Client: The target is the S1 motif domain-containing protein from Trichinella.

Target sequence: METYYDDISRLSLESSADEPPNLVIPGCVIVDGQKYLRGHGTYFNDNGELLVSTVGIAKKTNKFICIETVRSRYCGSVGDFVIGRVVEVLQKRWKVDVNARLNAILLLSSVNLPGGELVEDEQWMRENLVEGDLISAEVMSVYADGSLSLQLRDIHRKLNQGVLVSVPSFLIKKRKVHLHHFPCKITVSFGINGNIWIAPTDEEEKDCSSSGFMDIIQSLTYDTHDNIARFRNCCCLLAENKVMLFEKSLWLAYEYSLAYKVL

Starting minibinder: GLREFLEELFEEFPDYFKDKGPDIFRKLMSGEMTPFDFLNMVLEDPNIEPKVRRRVLNRINFFMQEQFSLMEIRELFEEQLPGLKNN

Consultant: All structures and binding effects here are computed, not measured.

Client: My first claim: Leu70→Asp makes a better binder than the starting design. Agree or disagree?

Consultant: Disagree; it's predicted to bind worse. Leu70, on binder helix 4, rests against target Lys248, Ser249 and Leu252, while the variant has no reliable placement. Partly burying a charge probably costs more than the nearby lysine repays.

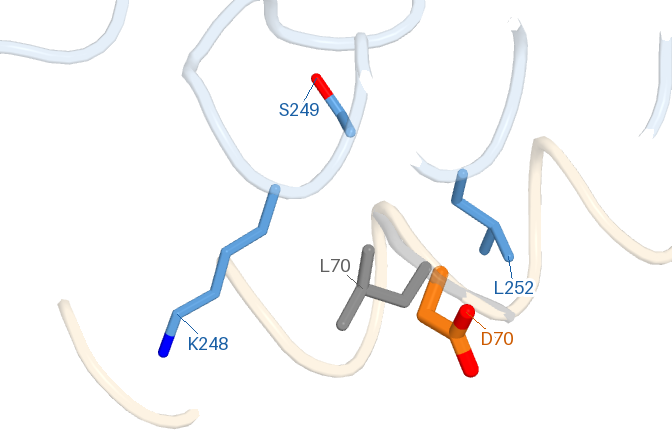
Leu70→Asp overlaid on the earlier pose, with the old side chain gray, the new one orange, and target Lys248, Ser249 and Leu252 blue. Here and below, any dashes link polar atoms that lie close in one sampled model; some don't hold up in repeat predictions, and the text doesn't count them.

Client: Assume Arg54→His is introduced. Is binding predicted to drop?

Consultant: Yes, it is. Binder Arg54, early in helix 4, lies along target Phe44 and Asn45 and forms a salt bridge with Asp46. The variant's position is uncertain, but a shorter, mostly neutral histidine would struggle to keep that bridge.

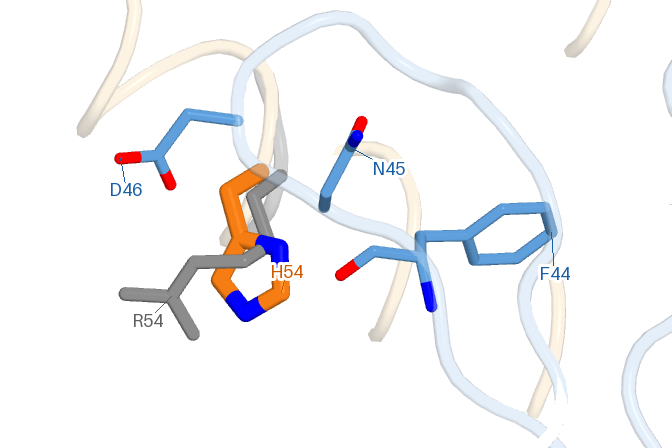
Arg54→His overlaid on the earlier pose, beside target Phe44, Asn45 and Asp46.

Client: What's the verdict on Leu39→Phe + Phe77→Gln?

Consultant: Unfavourable, with weaker predicted binding. Binder Leu39, on helix 3, only grazes the target, whereas Phe77 nestles among target Leu237, Ala253, Tyr256 and Tyr260. Losing that ring is a plausible cause, but the edits aren't separated and no dependable pose emerges.

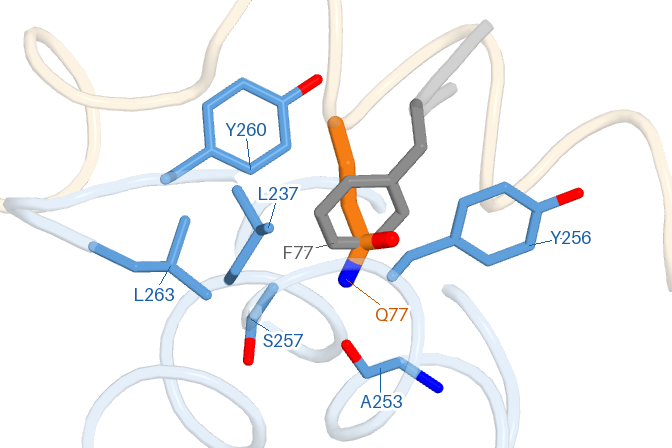
Phe77→Gln overlaid on the earlier pose, among target Leu237, Ala253, Tyr256 and Tyr260.

Client: Assuming Gln65→Glu + Glu72→Gln were built, would it beat the incumbent?

Consultant: Most likely, yes, by a wide predicted margin, so both edits carry forward. Binder residue 65 gives up a hydrogen bond to the target's Arg38 backbone, but its hydrogen bond to Lys173 becomes a salt bridge, and it touches Met244 as well as Phe64. Binder residue 72 trades a hydrogen bond with target Asn62 for contact with Val243. The new charge pair may drive the gain, though neither edit is tested alone.

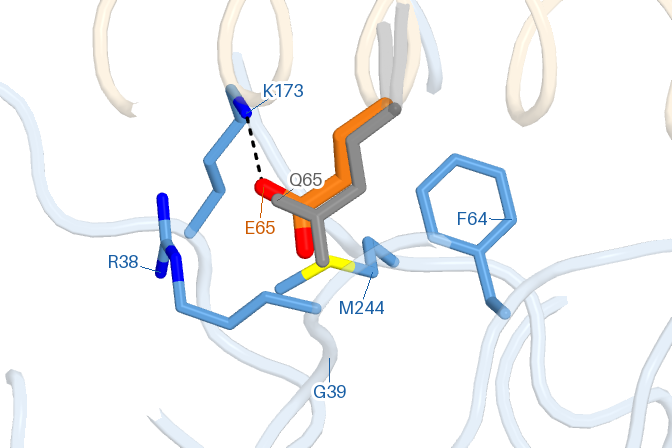
Gln65→Glu with target Arg38, Phe64, Lys173 and Met244.

Client: Claim: Phe36→Asp + Ile73→Leu improves on the incumbent. Agree?

Consultant: Disagree; computed binding is far worse. On binder helix 3, Phe36 covers target Lys35, Leu37 and Lys63, while aspartate offers only a salt bridge to Lys63. Binder Leu73 loses isoleucine's contacts with target Val243 and Tyr256. Lost aromatic packing, leucine's different shape, or both could be responsible.

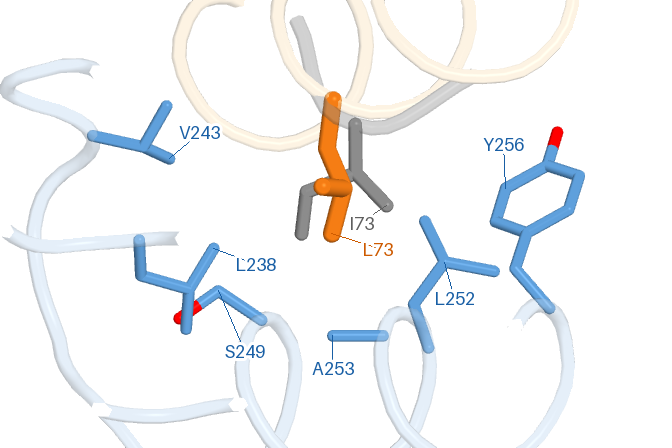
Ile73→Leu among target Leu238, Val243, Leu252 and Tyr256.

Client: Suppose Ser69→Leu goes in. Is binding expected to fall?

Consultant: Yes, sharply. Binder Ser69, midway along helix 4, sits against target Phe246. Leucine also reaches target Lys248, Ser249 and Leu252, but binder Phe62, Glu66 and Leu70 each lose some packing. The extra bulk seems to unsettle its neighbours.

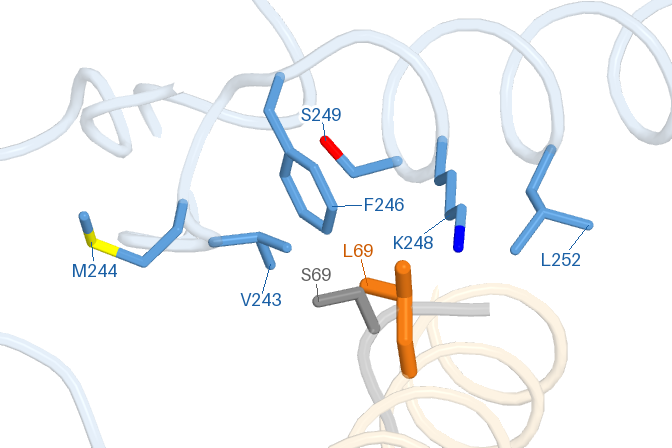
Ser69→Leu beside target Phe246, Lys248, Ser249 and Leu252.

Client: What's the verdict on Ile73→Pro?

Consultant: Strongly unfavourable, with much weaker predicted binding. Binder Ile73 occupies a largely nonpolar patch including target Leu238, Val243 and Leu252. The variant can't be placed with confidence; proline lacks a backbone amide hydrogen and probably disrupts helix 4.

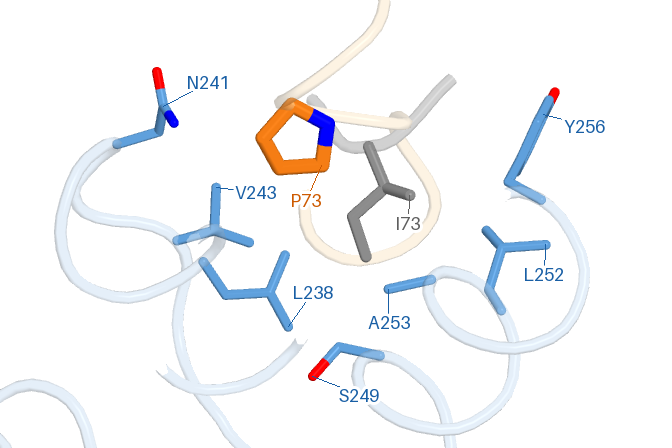
Ile73→Pro overlaid on the earlier pose, among target Leu238, Val243, Leu252 and Tyr256.

Client: If Leu39→Trp were built, would it beat the incumbent?

Consultant: Probably not; they're predicted to be about even, so leucine stays. Either side chain touches target Leu37, and with tryptophan, binder Leu43 and Pro50 lose contact with target Gly48 and Asp46, respectively. The ring appears to fit without adding anything useful.

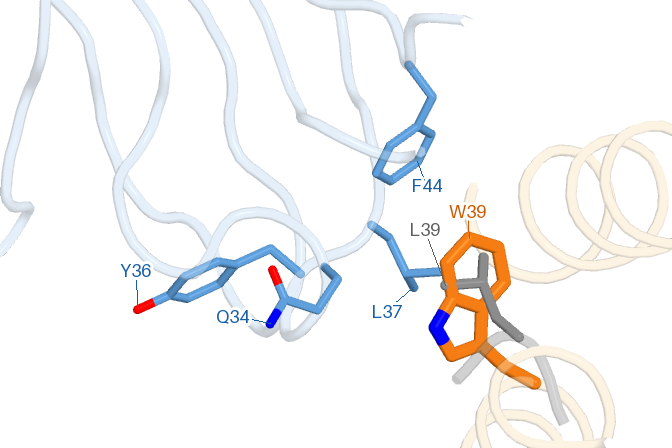
Leu39→Trp near target Gln34, Tyr36, Leu37 and Phe44.

Client: This round's claim: Ser69→Trp binds better than the incumbent. Agree or disagree?

Consultant: Disagree; modelled binding is worse. Tryptophan keeps target Phe246 and adds Val243 and Met244, but binder Gln72 loses its own contact with target Val243. Again, a larger residue here seems to compete with a neighbour.

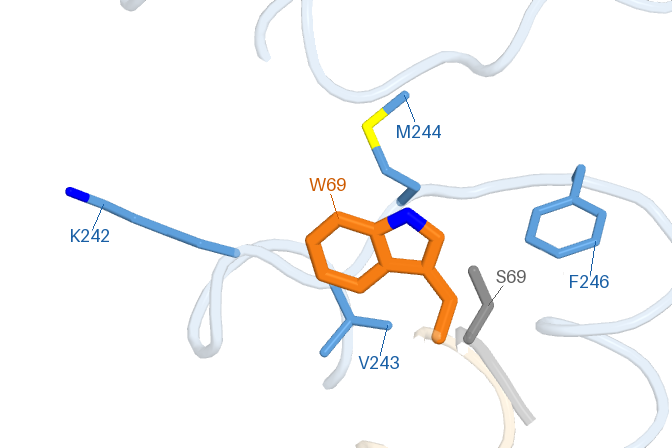
Ser69→Trp against target Val243, Met244 and Phe246.

Client: Assume Glu66→His is introduced. Does predicted binding drop?

Consultant: Yes, steeply. Glu66, on binder helix 4, leans on target Phe246 and pairs with the positive charge of Lys248. Histidine can't supply that negative partner, which may explain the loss, although the variant's pose is unresolved.

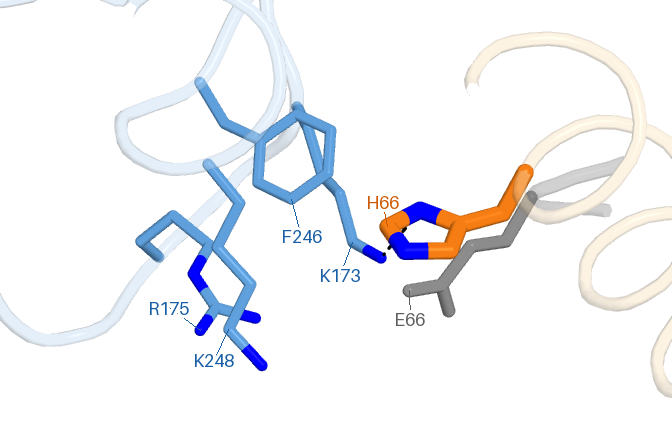
Glu66→His with target Lys173, Arg175, Phe246 and Lys248.

Client: And your verdict on Glu78→Trp?

Consultant: Unfavourable; binding is predicted to weaken. Binder Glu78, late in helix 4, touches target Tyr256 and hydrogen-bonds to it. Tryptophan finds no lasting contact, and binder Ile73 also loses touch with that tyrosine. Size apparently can't replace a well-placed polar group.

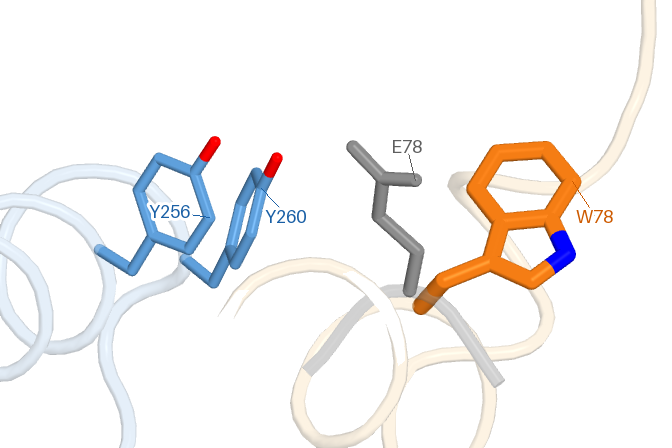
Glu78→Trp near target Tyr256 and Tyr260.

Client: Would a Ser69→Gly variant beat the incumbent?

Consultant: Probably not; it's expected to fall far short, and it has no trustworthy pose. Glycine removes the side chain that meets target Phe246 and tends to loosen helices. Taken with leucine and tryptophan, this suggests the position needs a side chain, but a small one.

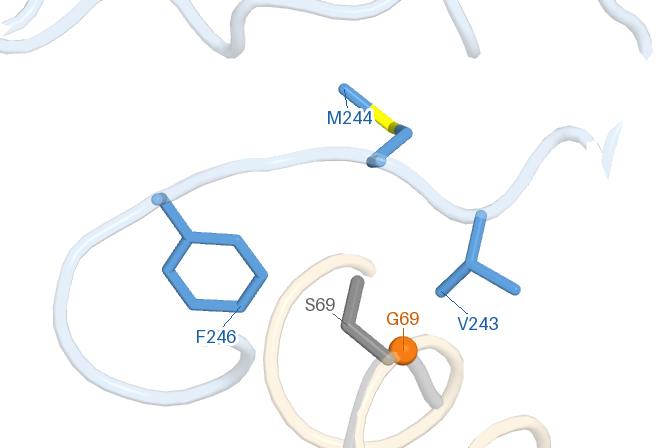
Ser69→Gly beside target Val243, Met244 and Phe246.

Client: Claim: Ile73→Val is a better binder than the incumbent. Agree or disagree?

Consultant: Agree; it's predicted to bind better and becomes the incumbent. Valine keeps target Ser249, Leu252 and Ala253 while giving up Leu238, Val243 and Tyr256, and binder Leu70 gains contact with target Ser249. The smaller residue may let the helix seat more comfortably, but the contacts alone don't explain the gain.

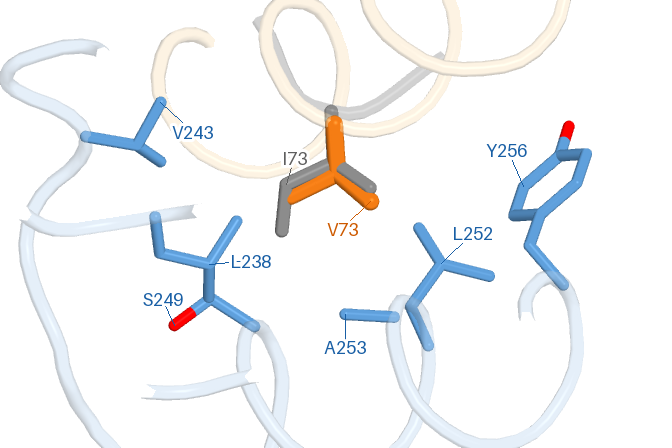
Ile73→Val among target Leu238, Ser249, Leu252 and Ala253.

Client: Suppose Ser69→Phe is introduced. Is binding predicted to drop?

Consultant: Yes. The ring reaches target Lys173 and Met244 besides Phe246, while binder Glu65 loses target Met244 and gains a salt bridge to Arg38. As with the other bulky replacements, the added contacts seem not to repay the rearrangement around them.

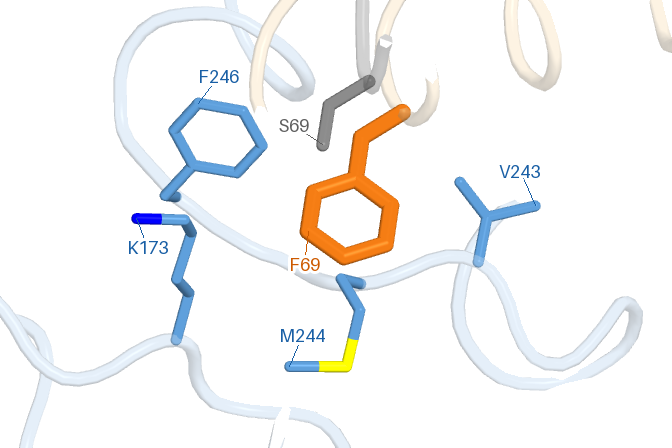
Ser69→Phe with target Lys173, Met244 and Phe246.

Client: What's the verdict on Phe62→Asp?

Consultant: Favourable: predicted binding improves, and the edit is kept. Phe62, on binder helix 4, lies against target Lys173 and Arg175. Aspartate preserves the backbone hydrogen bond to target Lys173 and forms salt bridges with both that lysine and Arg38. An acid probably suits this positive patch better than a nonpolar ring does.

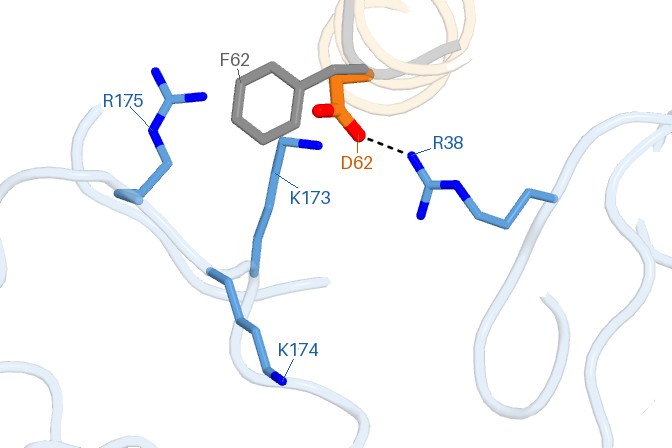
Phe62→Asp with target Arg38, Lys173 and Arg175.

Client: Assuming Phe68→Gln + Gln72→Trp were built, would it beat the incumbent?

Consultant: Probably not; it's predicted to fall short. Binder Phe68 spreads over target Thr61, Asn62 and Phe64; glutamine keeps Phe64 and hydrogen-bonds to Asn62. Binder residue 72 moves from target Val243 to Thr61, and binder Asp62 loses its backbone hydrogen bond. Reduced packing at 68 could matter, but either edit may be to blame.

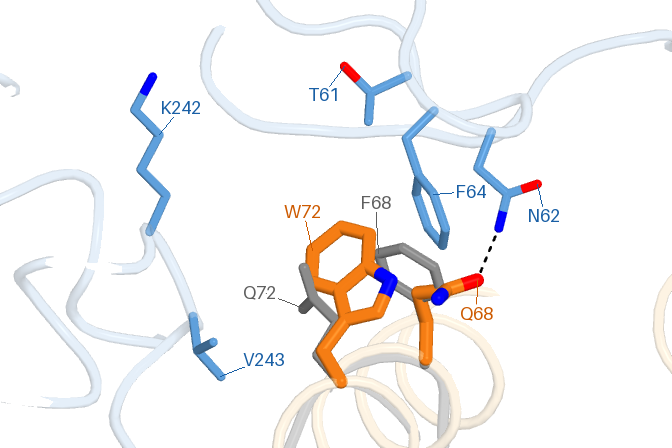
Phe68→Gln + Gln72→Trp near target Thr61, Asn62, Phe64 and Val243.

Client: Claim: Gln80→Tyr outdoes the incumbent. Agree?

Consultant: Disagree; computed binding is about equal, so glutamine stays. Binder Gln80, late in helix 4, merely brushes target Asn241, and tyrosine makes no persistent contact. This position probably contributes little.

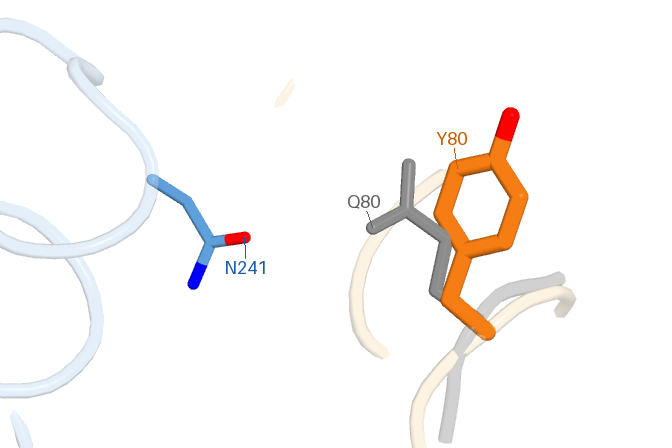
Gln80→Tyr near target Asn241.

Client: Which design is best overall?

Consultant: The one carrying Phe62→Asp + Gln65→Glu + Glu72→Gln + Ile73→Val. It's predicted to bind far better than the start, with a confidently modelled interface.

Final sequence: GLREFLEELFEEFPDYFKDKGPDIFRKLMSGEMTPFDFLNMVLEDPNIEPKVRRRVLNRINDFMEEQFSLMQVRELFEEQLPGLKNN

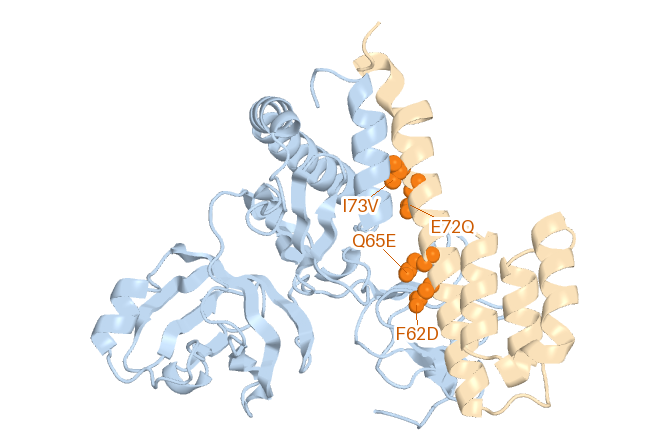
The final complex, with the target pale blue, the binder pale orange and side chains that differ from the start as orange spheres.

Client: So what does this target want from a binder?

Consultant: The predictions favour a long helix offering acids in one stretch and nonpolar side chains in the next. Binder Asp62, Glu65 and Glu66 meet the positive patch of target Arg38, Lys173, Arg175 and Lys248. Binder Leu70 and a compact Val73 fit around target Leu252. On either side, binder Arg54 pairs with target Asp46, and binder Glu78 hydrogen-bonds to target Tyr256. The binder's Phe36, Phe68, Gln72 and Phe77 also look worth keeping, though the evidence for them, as for Glu65, comes from paired edits.

They argue against bulk or glycine in place of binder Ser69, aspartate at 70, proline at 73, and giving up the charged side chains at 54, 66 or 78. Larger rings at 39 or 80 bring no predicted gain. Matching the target's charge and available space appears to matter more than touching more of it.